Student: What catches my eye on this target is a greasy isoleucine on a strand, with charged residues on almost every side. The target is a DUF1491 domain-containing protein from Alphaproteobacteria, possibly one domain of it, and the binder is an antibody Fv.
Target sequence: MSINSDFIVAAFIRETRKRFLDTYLIRRGDKSSGEIFLKLNNLDGFSKIYTYKKTKTSDPWEPYSSSDWEEEKVIKSKLNKIVNIDQDIWVIELDDKKGNSPNF
Starting antibody, VH and VL: VH: EVQLVESGPGLVKPSETLSLTCTVSRFSSRLNIVTWIRQPPGKGLEWIGGIDTKEWDSYSSWAKSRVTISVDTSKNQFSLKLSSVTAADTAVYYCARRGEDPETLGSGEYLWGQGTLVTVSS VL: DIQMTQSPSSLSASVGDRVTITCQSIKSNSGLRLGWYQQKPGKAPKLLIYEASNLQSGVPSRFSGSGSGTDFTLTISSLQPEDFATYYCAGEVNFPPLLTFGQGTKVEIK

Predicted complex (target, then binder):
């Protein structure tokens, strides 16, 4: 039995706030099983997409489709496609100028 | 107390562009989502489009070709431009704002402006 | 686009009556949030119910919402004189930022 998606999202947001990072809830998804996507924004025109892997014991955030920084236009296109396929997903945005990994 | 105020000319000539501004007295530090809605006299509410402070936007199907919505966070303003107006665009225009509460994962505060009548007339 | 179908388009009722208004979406998804609004002539719409069943702060408890998936209901348990108005259901999604209204239901005094 996996942990509910809403608990994961809430816990992550609380953790980022303790670290003084700006985090935004872009889209609410299905409370129990919605896939969770994180947009890491370096505030310099580039972002990365991560997805949360509930089955991992450590470093649960994994790059989605690419591990490289991508321009905002590409990221917006990818997120639009993801939500068009699966309307139960969560989307969070984390702003971090240093671009540190979301796996604290 | 947070307030929304629509402003713009009340009369617009056919074929011209309708321009409206929604001024928010204070942006929240959370995601702010503003939508534009209109209501022709005697008719129902019709959504036009929306944009958030992360500049994610969307438009109703009829609006995509004629409407541009934008945000200027330095001025606490949202803008609507509707091109090539006709008499059918006569309506009361509203802006509305909501936010998401990231700590409760619930709906944030919902606010509506008072509305502004725009008449399209020769 | 999301489409919302609301019924009835109008109804007549007396003070004290129980009133129900229904709203149906064409498709279900967990991103859809269903709201209910009240509007009086010359005024902006007022939110009554958010997320299908939650009573907005300051709204009388005689208003309630129910339903899930594609079928939603607004109930006024005992109609008051100030409740004669037009009611709209609204389907909304945060991302992309969508909002769609039903056609409205005019509640008139009998």
């Amino acid at each position: 039995m996996s942990i509910n998606s809403d608990f994961i999202v809430a816990a992550f947001i609380r953790e980022t706030r303790k670290r003084f990072l700006d985090t935004y809830l872009i889209r609410r998804g299905d409370k129990s099983s919605g896939e969770i996507f994180l947009k890491l924004n370096n505030l310099d025109g580039f972002s990365k997409i991560y997805t949360y892997k509930k089955t991992k014991t450590s470093d649960p955030w994994e790059p989605y489709s690419s591990s490289d920084w991508e321009e905002e236009k590409v990221i917006k296109s990818k997120l639009n496609k993801i939500v068009n396929i699966d309307q139960d997903i969560w989307v969070i945005e984390l702003d971090d100028k240093k671009g540190n990994s979301p796996n604290f | 107390e947070v307030q929304l105020v629509e402003s713009g000319p009340g009369l617009v000539k056919p074929s011209e562009t309708l321009s409206l501004t929604c001024t928010v007295s204070r942006f929240s530090s959370r995601l702010n989502i503003v939508t534009w809605i209109r209501q022709p006299p005697g008719k129902g509410l019709e959504w036009i489009g929306g944009i958030d402070t992360k500049e994610w936007d969307s438009y109703s199907s009829w609006a995509k070709s004629r409407v541009t919505i934008s945000v200027d966070t330095s001025k606490n303003q949202f803008s609507l431009k509707l091109s090539s107006v006709t008499a059918a665009d006569t309506a009361v225009y509203y802006c509305a704002r909501r936010g998401e509460d990231p700590e409760t994962l619930g709906s944030g505060e919902y606010l509506w402006g008072q509305g502004t009548l725009v008449t399209v007339s020769s | 686009d999301i489409q919302m179908t609301q019924s009835p388009s109008s109804l007549s009722a007396s003070v004290g009556d129980r009133v129900t208004i229904t709203c149906q979406s064409i498709k279900s998804n967990s991103g859809l949030r269903l709201g209910w609004y009240q509007q009086k002539p010359g005024k902006a719409p007022k939110l009554l119910i958010y997320e299908a069943s939650n009573l907005q702060s300051g709204v009388p408890s005689r208003f309630s919402g129910s339903g899930s998936g594609t079928d939603f209901t607004l109930t006024i348990s005992s109609l008051q004189p100030e409740d004669f108005a037009t009611y709209y259901c609204a389907g909304e999604v945060n991302f992309p930022p969508l909002l769609t209204f039903g056609q409205g239901t005019k509640v008139e005094i009998k």
I'll write H: and L: for the antibody chains, numbering each sequentially. Which residue is that isoleucine, and what surrounds it?

Tutor: It is the target's Ile26. Nearby lie the target's Arg17, Arg27 and Arg28, which are positive, and Glu93 and Asp95, which are negative. In the starting model, H:Leu31 and L:Phe95 cover Ile26, H:Lys54 faces the acids, and H:Glu100 and H:Glu103 face the arginines. Remember that nothing here is measured: the structures are predicted, and each verdict on binding is computed from how a structure prediction model scored the interface.

Student: Take H:p.Lys54Arg in CDR-H2 first. The lysine packs on the target's Tyr24 and Glu93 and forms salt bridges with Glu93 and Asp95. Is swapping one positive residue for another favourable or unfavourable?

Tutor: Unfavourable, by prediction, so the parent sequence stays as it was. The arginine keeps both salt bridges and its packing on Tyr24, and its backbone hydrogen-bonds to Lys76, but the packing on Glu93 goes. Elsewhere, H:Glu100 loses its salt bridge with Arg28, and H:Ser107 its hydrogen bond there. Charge alone doesn't seem to be enough; the larger arginine may fit less well.

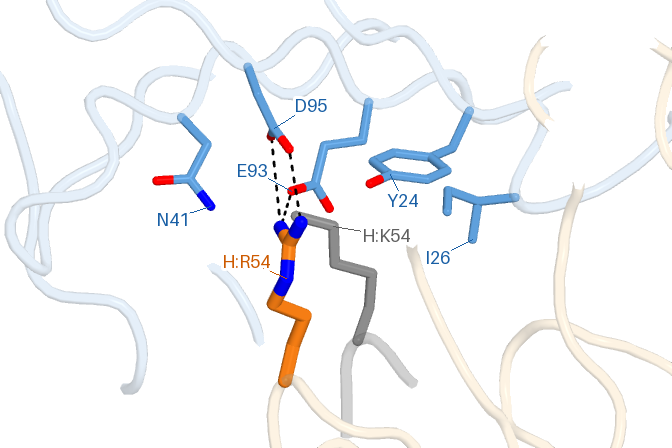
Close-up of H:p.Lys54Arg, with the old side chain in gray, the new one in orange and the target's Tyr24, Ile26, Asn41, Glu93 and Asp95 in blue. Here and below, any dashes link polar atoms that lie close in one sampled model; the description keeps to bonds found in a majority of the models.

Student: Next is H:p.Leu31Asp in CDR-H1, on the same parent sequence. The leucine packs on the target's Ile26. What does the edit do to binding?

Tutor: It is predicted to impair binding severely, and it is dropped. The model no longer places the antibody on the target with any confidence, so there are no new contacts to read. The likely reason is polarity: a charged aspartate is a poor partner for a greasy isoleucine.

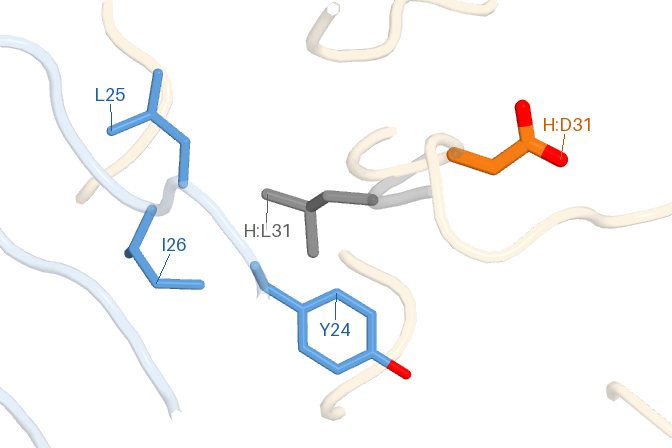
Close-up of H:p.Leu31Asp near the target's Tyr24, Leu25 and Ile26.

Student: Back to CDR-H2 with H:p.Lys54Leu. This time the lysine that faces Glu93 and Asp95 becomes a greasy residue. How would you characterise the outcome?

Tutor: Impaired binding, by a large predicted margin, and the parent sequence is kept. Again the model finds no pose it trusts. Leucine has no charge to offer the two acids, which probably matters here, since arginine at least kept the salt bridges and fared less badly.

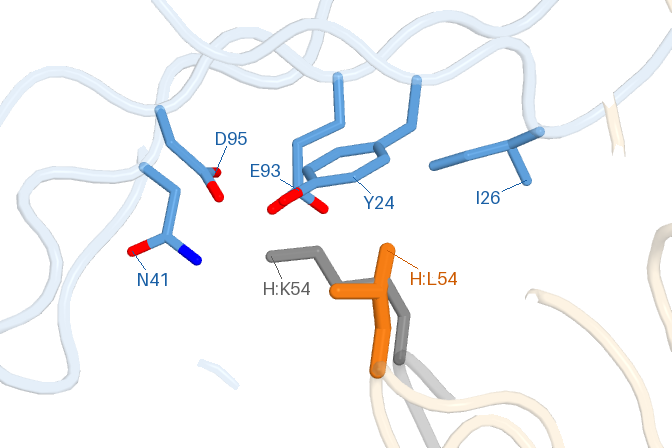
Close-up of H:p.Lys54Leu near the target's Tyr24, Ile26, Asn41, Glu93 and Asp95.

Student: Now the light chain: L:p.Asn94Ser in CDR-L3. The asparagine only grazes the target's Ile26 and Arg28. Favourable or unfavourable?

Tutor: Favourable, according to the prediction, so this design becomes the parent sequence. The serine still grazes Ile26 but no longer comes near Arg28. Those contacts don't explain a gain. A smaller polar side chain may simply sit more easily there, but that is a guess.

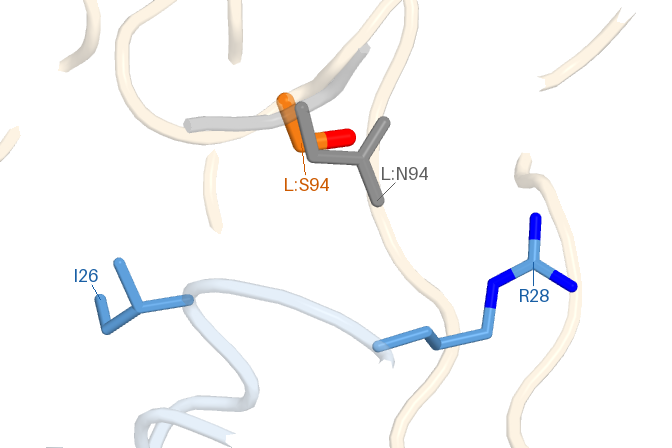
Close-up of L:p.Asn94Ser near the target's Ile26 and Arg28.

Student: With L:Ser94 in place, the neighbouring edit is L:p.Phe95Val. The phenylalanine packs on the target's Ile26, Arg27, Leu79, Val83 and Val91, and its backbone hydrogen-bonds to Arg27. What does valine do to binding?

Tutor: It is expected to impair binding, so the phenylalanine stays. Valine keeps the backbone hydrogen bond and the packing on Ile26 and Arg27, but loses Leu79, Val83 and Val91. H:Lys54 and H:Trp56 both pick up contact with Ile26, while H:Glu100 and H:Leu105 let go of Leu25. Valine is probably too small to cover the greasy surface that phenylalanine fills.

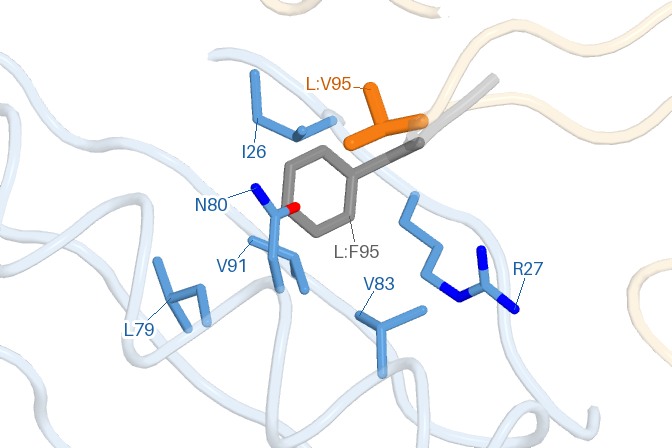
Close-up of L:p.Phe95Val near the target's Ile26, Arg27, Leu79, Asn80, Val83 and Val91.

Student: Then H:p.Trp56Tyr in CDR-H2. The tryptophan packs on the target's Lys76 and Leu79, two helix residues. How does that edit come out?

Tutor: Improved binding, and the predicted gain is large, so the tyrosine is carried forward. It still packs on Lys76, gives up Leu79, and now packs on Ile26 and hydrogen-bonds to Lys39 and Glu93. L:Phe95 also gains contact with Asn80. A plausible reason is that tyrosine joins an aromatic ring to a polar hydroxyl, which suits a spot where greasy and charged residues meet.

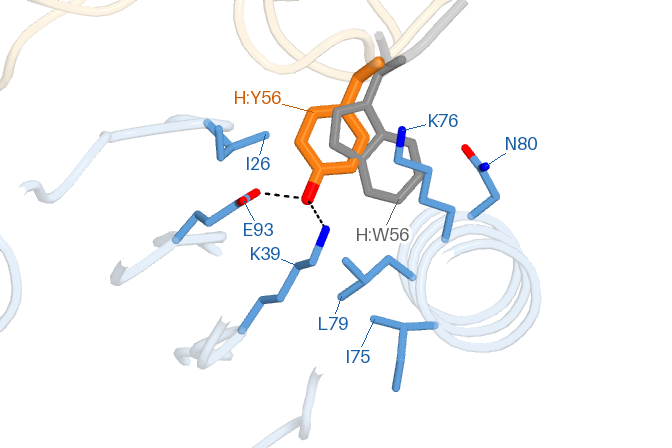
Close-up of H:p.Trp56Tyr near the target's Ile26, Lys39, Ile75, Lys76, Leu79, Asn80 and Glu93.

Student: With a tyrosine at H:56, the setting around H:54 is different, so H:p.Lys54Arg gets a second look. The lysine still packs on Tyr24 and Glu93 and bridges Glu93 and Asp95. Is the edit favourable now?

Tutor: Unfavourable again, on the model's reckoning, and lysine stays. As before, arginine holds both salt bridges and Tyr24 but loses the packing on Glu93. The same verdict in two settings strengthens the inference that this site wants lysine's size as well as its charge.

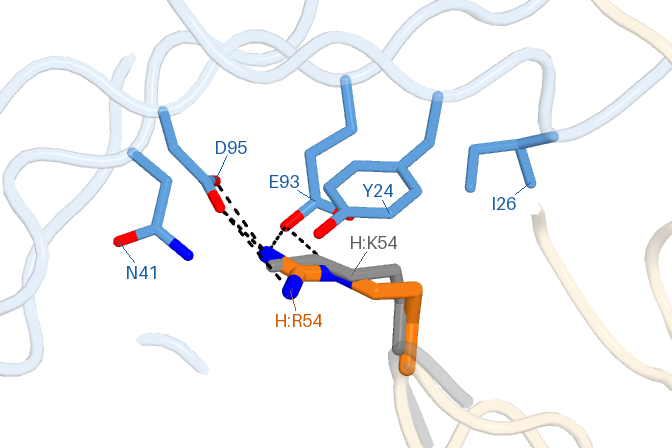
Close-up of H:p.Lys54Arg in the newer parent sequence, near the target's Tyr24, Ile26, Asn41, Glu93 and Asp95.

Student: Valine may have been too short at L:95, so consider L:p.Phe95Leu. The phenylalanine now touches Ile26, Arg27, Leu79, Asn80 and Val83, with its backbone hydrogen bond to Arg27. What does leucine do?

Tutor: It is predicted to impair binding heavily, and the parent sequence doesn't change. Leucine keeps Ile26, Arg27 and the backbone hydrogen bond and reaches Val91, but loses Leu79, Asn80 and Val83. Being greasy is evidently not sufficient; the broad aromatic ring seems to be what covers this surface. Why leucine fares even worse than valine, the contacts don't say.

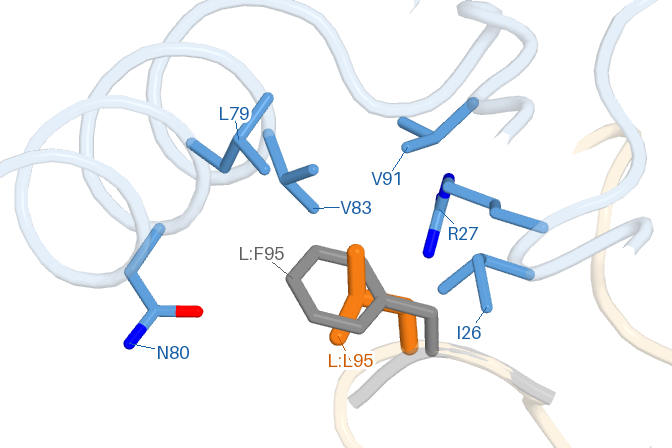
Close-up of L:p.Phe95Leu near the target's Ile26, Arg27, Leu79, Asn80, Val83 and Val91.

Student: Over to CDR-H1 and H:p.Arg30Tyr. In the parent sequence this arginine merely brushes the target's Tyr24, and in the starting model it sat close to Arg17, a like charge. How would you characterise the swap?

Tutor: Impaired binding, as modelled, so the arginine remains. The tyrosine does pack on Arg17, yet contacts in the light chain fall away: L:Asn29 loses its hydrogen bond to Arg27, L:Ser30 its packing on Asp30, and L:Phe95 its touch on Asn80. Removing a like charge sounds helpful, but it isn't rewarded here, and the contacts don't settle why.

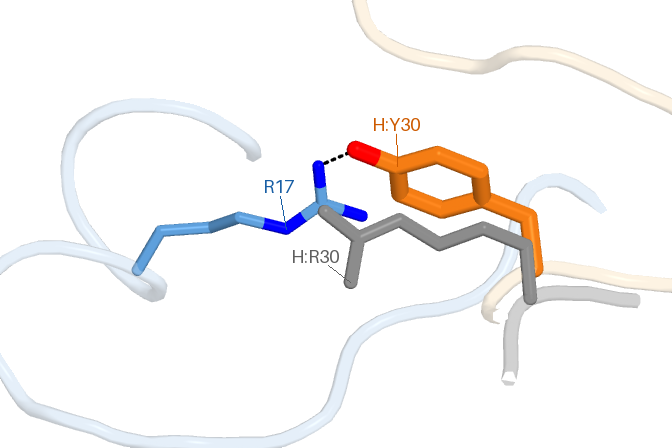
Close-up of H:p.Arg30Tyr near the target's Arg17.

Student: L:p.Ser30Trp in CDR-L1 is a big jump in size. The serine packs on the target's Asp30 and Asp88, and its side chain hydrogen-bonds to Asp88 and to the backbone of Asp30. Favourable or unfavourable?

Tutor: Unfavourable, and strongly so in the prediction; serine is kept. The tryptophan packs only on Gln87, and every contact serine made is gone. Its neighbour L:Asn29 also loses its hydrogen bonds to Arg27 and Gln87. The likely problem is bulk in a place where a small polar residue was already meeting two acids.

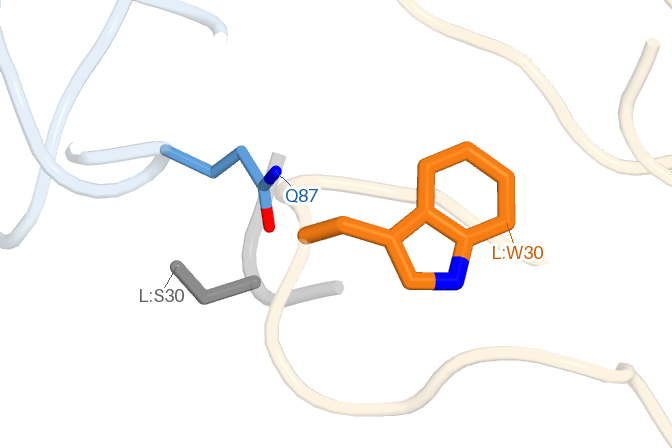
Close-up of L:p.Ser30Trp near the target's Gln87, with the old binder laid onto the new pose.

Student: Now a subtle one in CDR-H3, H:p.Glu100Gln. The glutamate forms a salt bridge with the target's Arg28. What does losing the charge do to binding?

Tutor: It is computed to impair binding, so glutamate stays. The glutamine is almost the same size, and its side chain finds a hydrogen bond to the backbone of Leu25, but the salt bridge is lost. That suggests the negative charge opposite Arg28 is worth more than the new hydrogen bond.

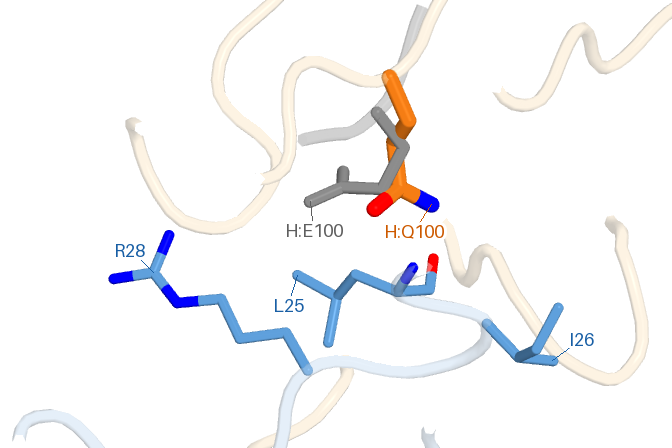
Close-up of H:p.Glu100Gln near the target's Leu25, Ile26 and Arg28.

Student: Another aromatic at L:30, then: L:p.Ser30Phe. The serine has the same contacts with Asp30 and Asp88 as before. How does phenylalanine turn out?

Tutor: Impaired binding, with a large predicted loss, and the parent sequence holds. Phenylalanine packs on Asp88 but makes neither of serine's hydrogen bonds. L:Asn29 loses its own to Arg27 and Gln87, and L:Phe95 comes away from Asn80. A bulky, greasy ring beside two aspartates is a poor match in both size and polarity.

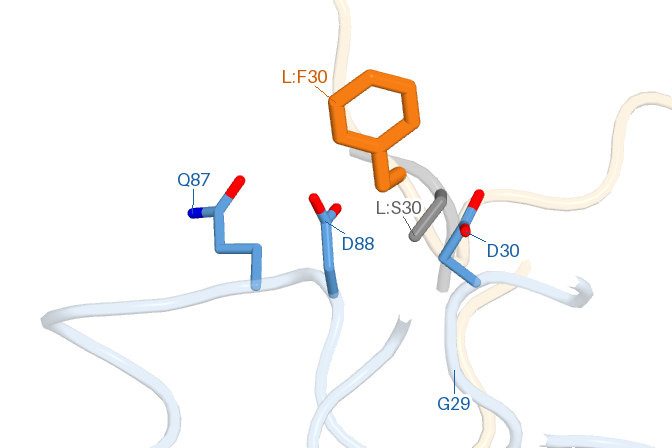
Close-up of L:p.Ser30Phe near the target's Gly29, Asp30, Gln87 and Asp88.

Student: H:p.Ser29Leu is at the edge of things. The serine just skims the target's Tyr24. Is the edit favourable or unfavourable?

Tutor: Neither; it looks neutral in the prediction, and it isn't carried forward. The leucine has no lasting contact with the target, though H:Pro102 now packs on Arg17. With so little contact before or after, a small effect is unsurprising.

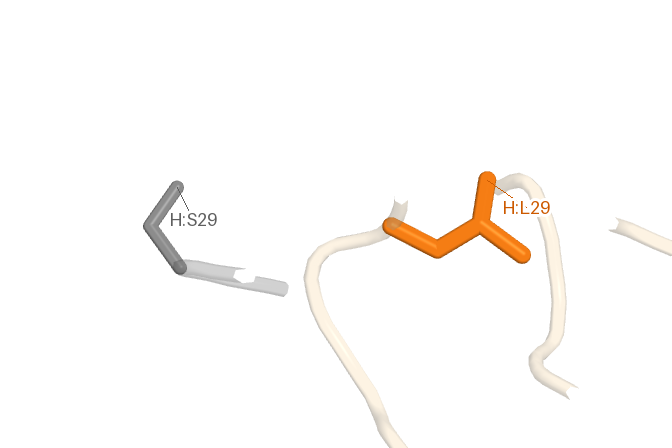
Close-up of H:p.Ser29Leu, with the old binder laid onto the new pose and no target residue near enough to be drawn.

Student: H:p.Tyr56Leu returns to the residue that replaced tryptophan. The tyrosine packs on Ile26 and Lys76 and hydrogen-bonds to Lys39 and Glu93. What does leucine do there?

Tutor: It is predicted to impair binding badly, so tyrosine stays. Leucine packs on Lys76 alone; Ile26 and both hydrogen bonds are lost. Leucine has neither a ring nor a polar group, and this spot appears to use both.

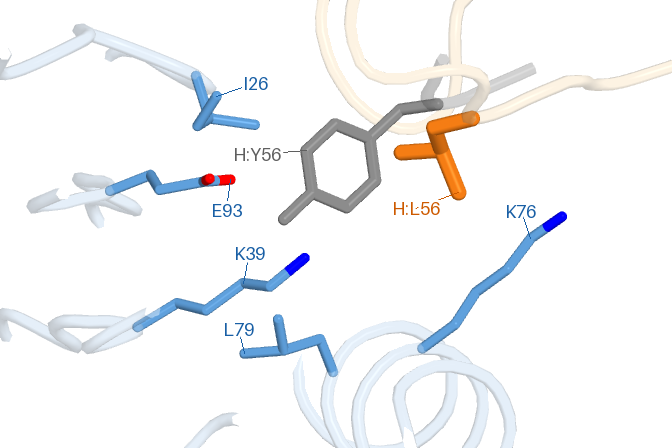
Close-up of H:p.Tyr56Leu near the target's Ile26, Lys39, Lys76, Leu79 and Glu93.

Student: H:p.Val34Leu is odd, because the valine, at the end of CDR-H1, has no steady contact with the target at all. How would you characterise the outcome?

Tutor: Improved binding, the model predicts, and the leucine joins the parent sequence. It doesn't touch the target either, and L:Phe95 even loses its contact with Asn80, so the contacts don't explain the gain. The slightly larger side chain may act from within the antibody, by supporting the loops, but that is only a possibility.

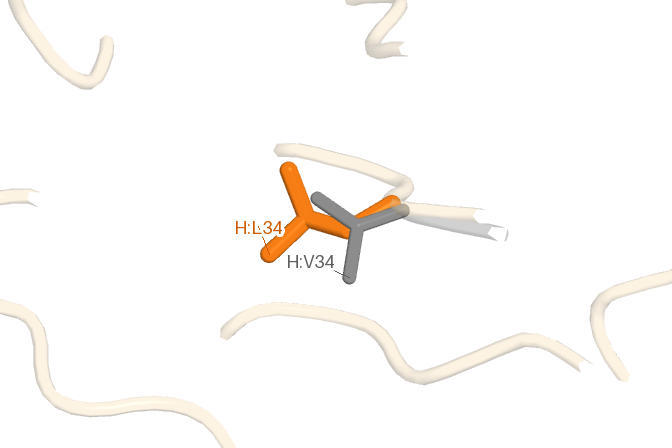
Close-up of H:p.Val34Leu, with no target residue near enough to be drawn.

Student: One more aromatic at L:30: L:p.Ser30Tyr, which at least brings a hydroxyl. Serine packs on Asp30, its side chain hydrogen-bonds to Asp88 and to the backbone of Asp30, and its own backbone hydrogen-bonds to Asp88. Favourable or unfavourable?

Tutor: Unfavourable, by a wide predicted margin, so serine is retained. The tyrosine hydrogen-bonds to Asp30 and packs on Asp30, Gln87 and Asp88, and L:Glu51 gains a salt bridge with Arg28. Against that, H:Asp101 loses its salt bridge with Arg17, and L:Asn29 its hydrogen bond to Arg27. A hydroxyl doesn't rescue the swap, so size is the likelier fault.

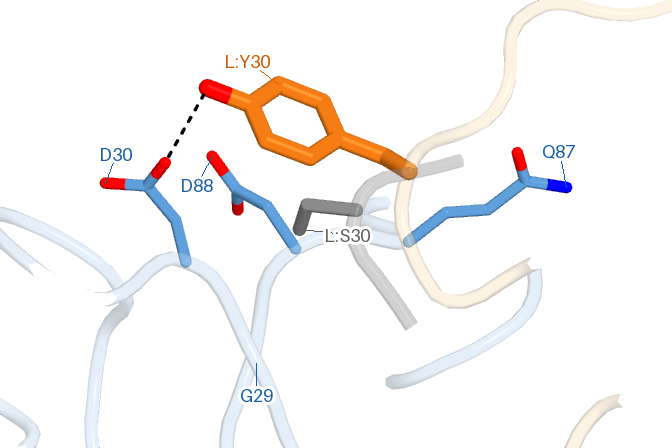
Close-up of L:p.Ser30Tyr near the target's Gly29, Asp30, Gln87 and Asp88.

Student: So which design ends up best?

Tutor: The parent sequence as it now stands, carrying L:p.Asn94Ser, H:p.Trp56Tyr and H:p.Val34Leu. It is predicted to bind far better than the start, and its modelled interface is confident.
Final antibody, VH and VL: VH: EVQLVESGPGLVKPSETLSLTCTVSRFSSRLNILTWIRQPPGKGLEWIGGIDTKEYDSYSSWAKSRVTISVDTSKNQFSLKLSSVTAADTAVYYCARRGEDPETLGSGEYLWGQGTLVTVSS VL: DIQMTQSPSSLSASVGDRVTITCQSIKSNSGLRLGWYQQKPGKAPKLLIYEASNLQSGVPSRFSGSGSGTDFTLTISSLQPEDFATYYCAGEVSFPPLLTFGQGTKVEIK

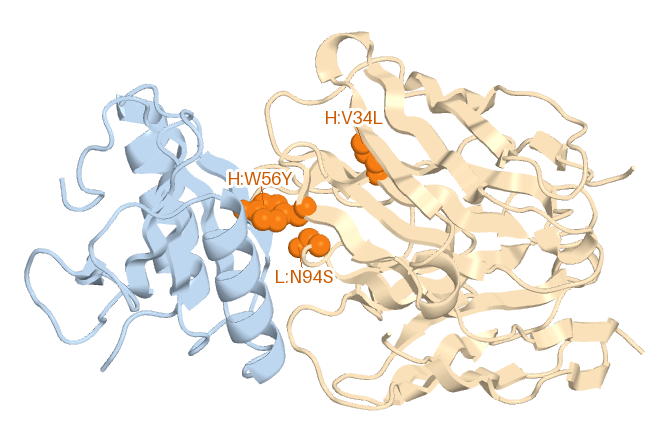
The whole final complex, with the target in pale blue, the binder in pale orange and the side chains that differ from the start as orange spheres.

Student: What, then, does this target want from a binder?

Tutor: The predictions favor a greasy centre ringed by matched charges. Around Ile26, they favor a broad aromatic at L:95, where valine and leucine both fall short, and a greasy residue at H:31, where only aspartate was tried and failed. At H:56 they favor tyrosine, which pairs a ring with a hydroxyl, over both tryptophan and leucine. Facing Glu93 and Asp95, H:54 should be lysine: arginine is worse twice, and leucine far worse. Facing Arg28, H:100 should keep its negative charge.

Student: And what should a designer avoid?

Tutor: Large aromatics at L:30, above all. Beside Asp30 and Asp88 the predictions favor small, polar serine, and tryptophan, phenylalanine and tyrosine all do much worse. Avoid, too, putting an acid against Ile26 or removing the charge that faces an opposite one. Be careful with H:30, where the arginine looks dispensable yet tyrosine is worse. H:29 seems tolerant, at least of leucine. Finally, keep an open mind about quiet positions: serine at L:94 and leucine at H:34 are both predicted to help, for reasons the contacts don't reveal.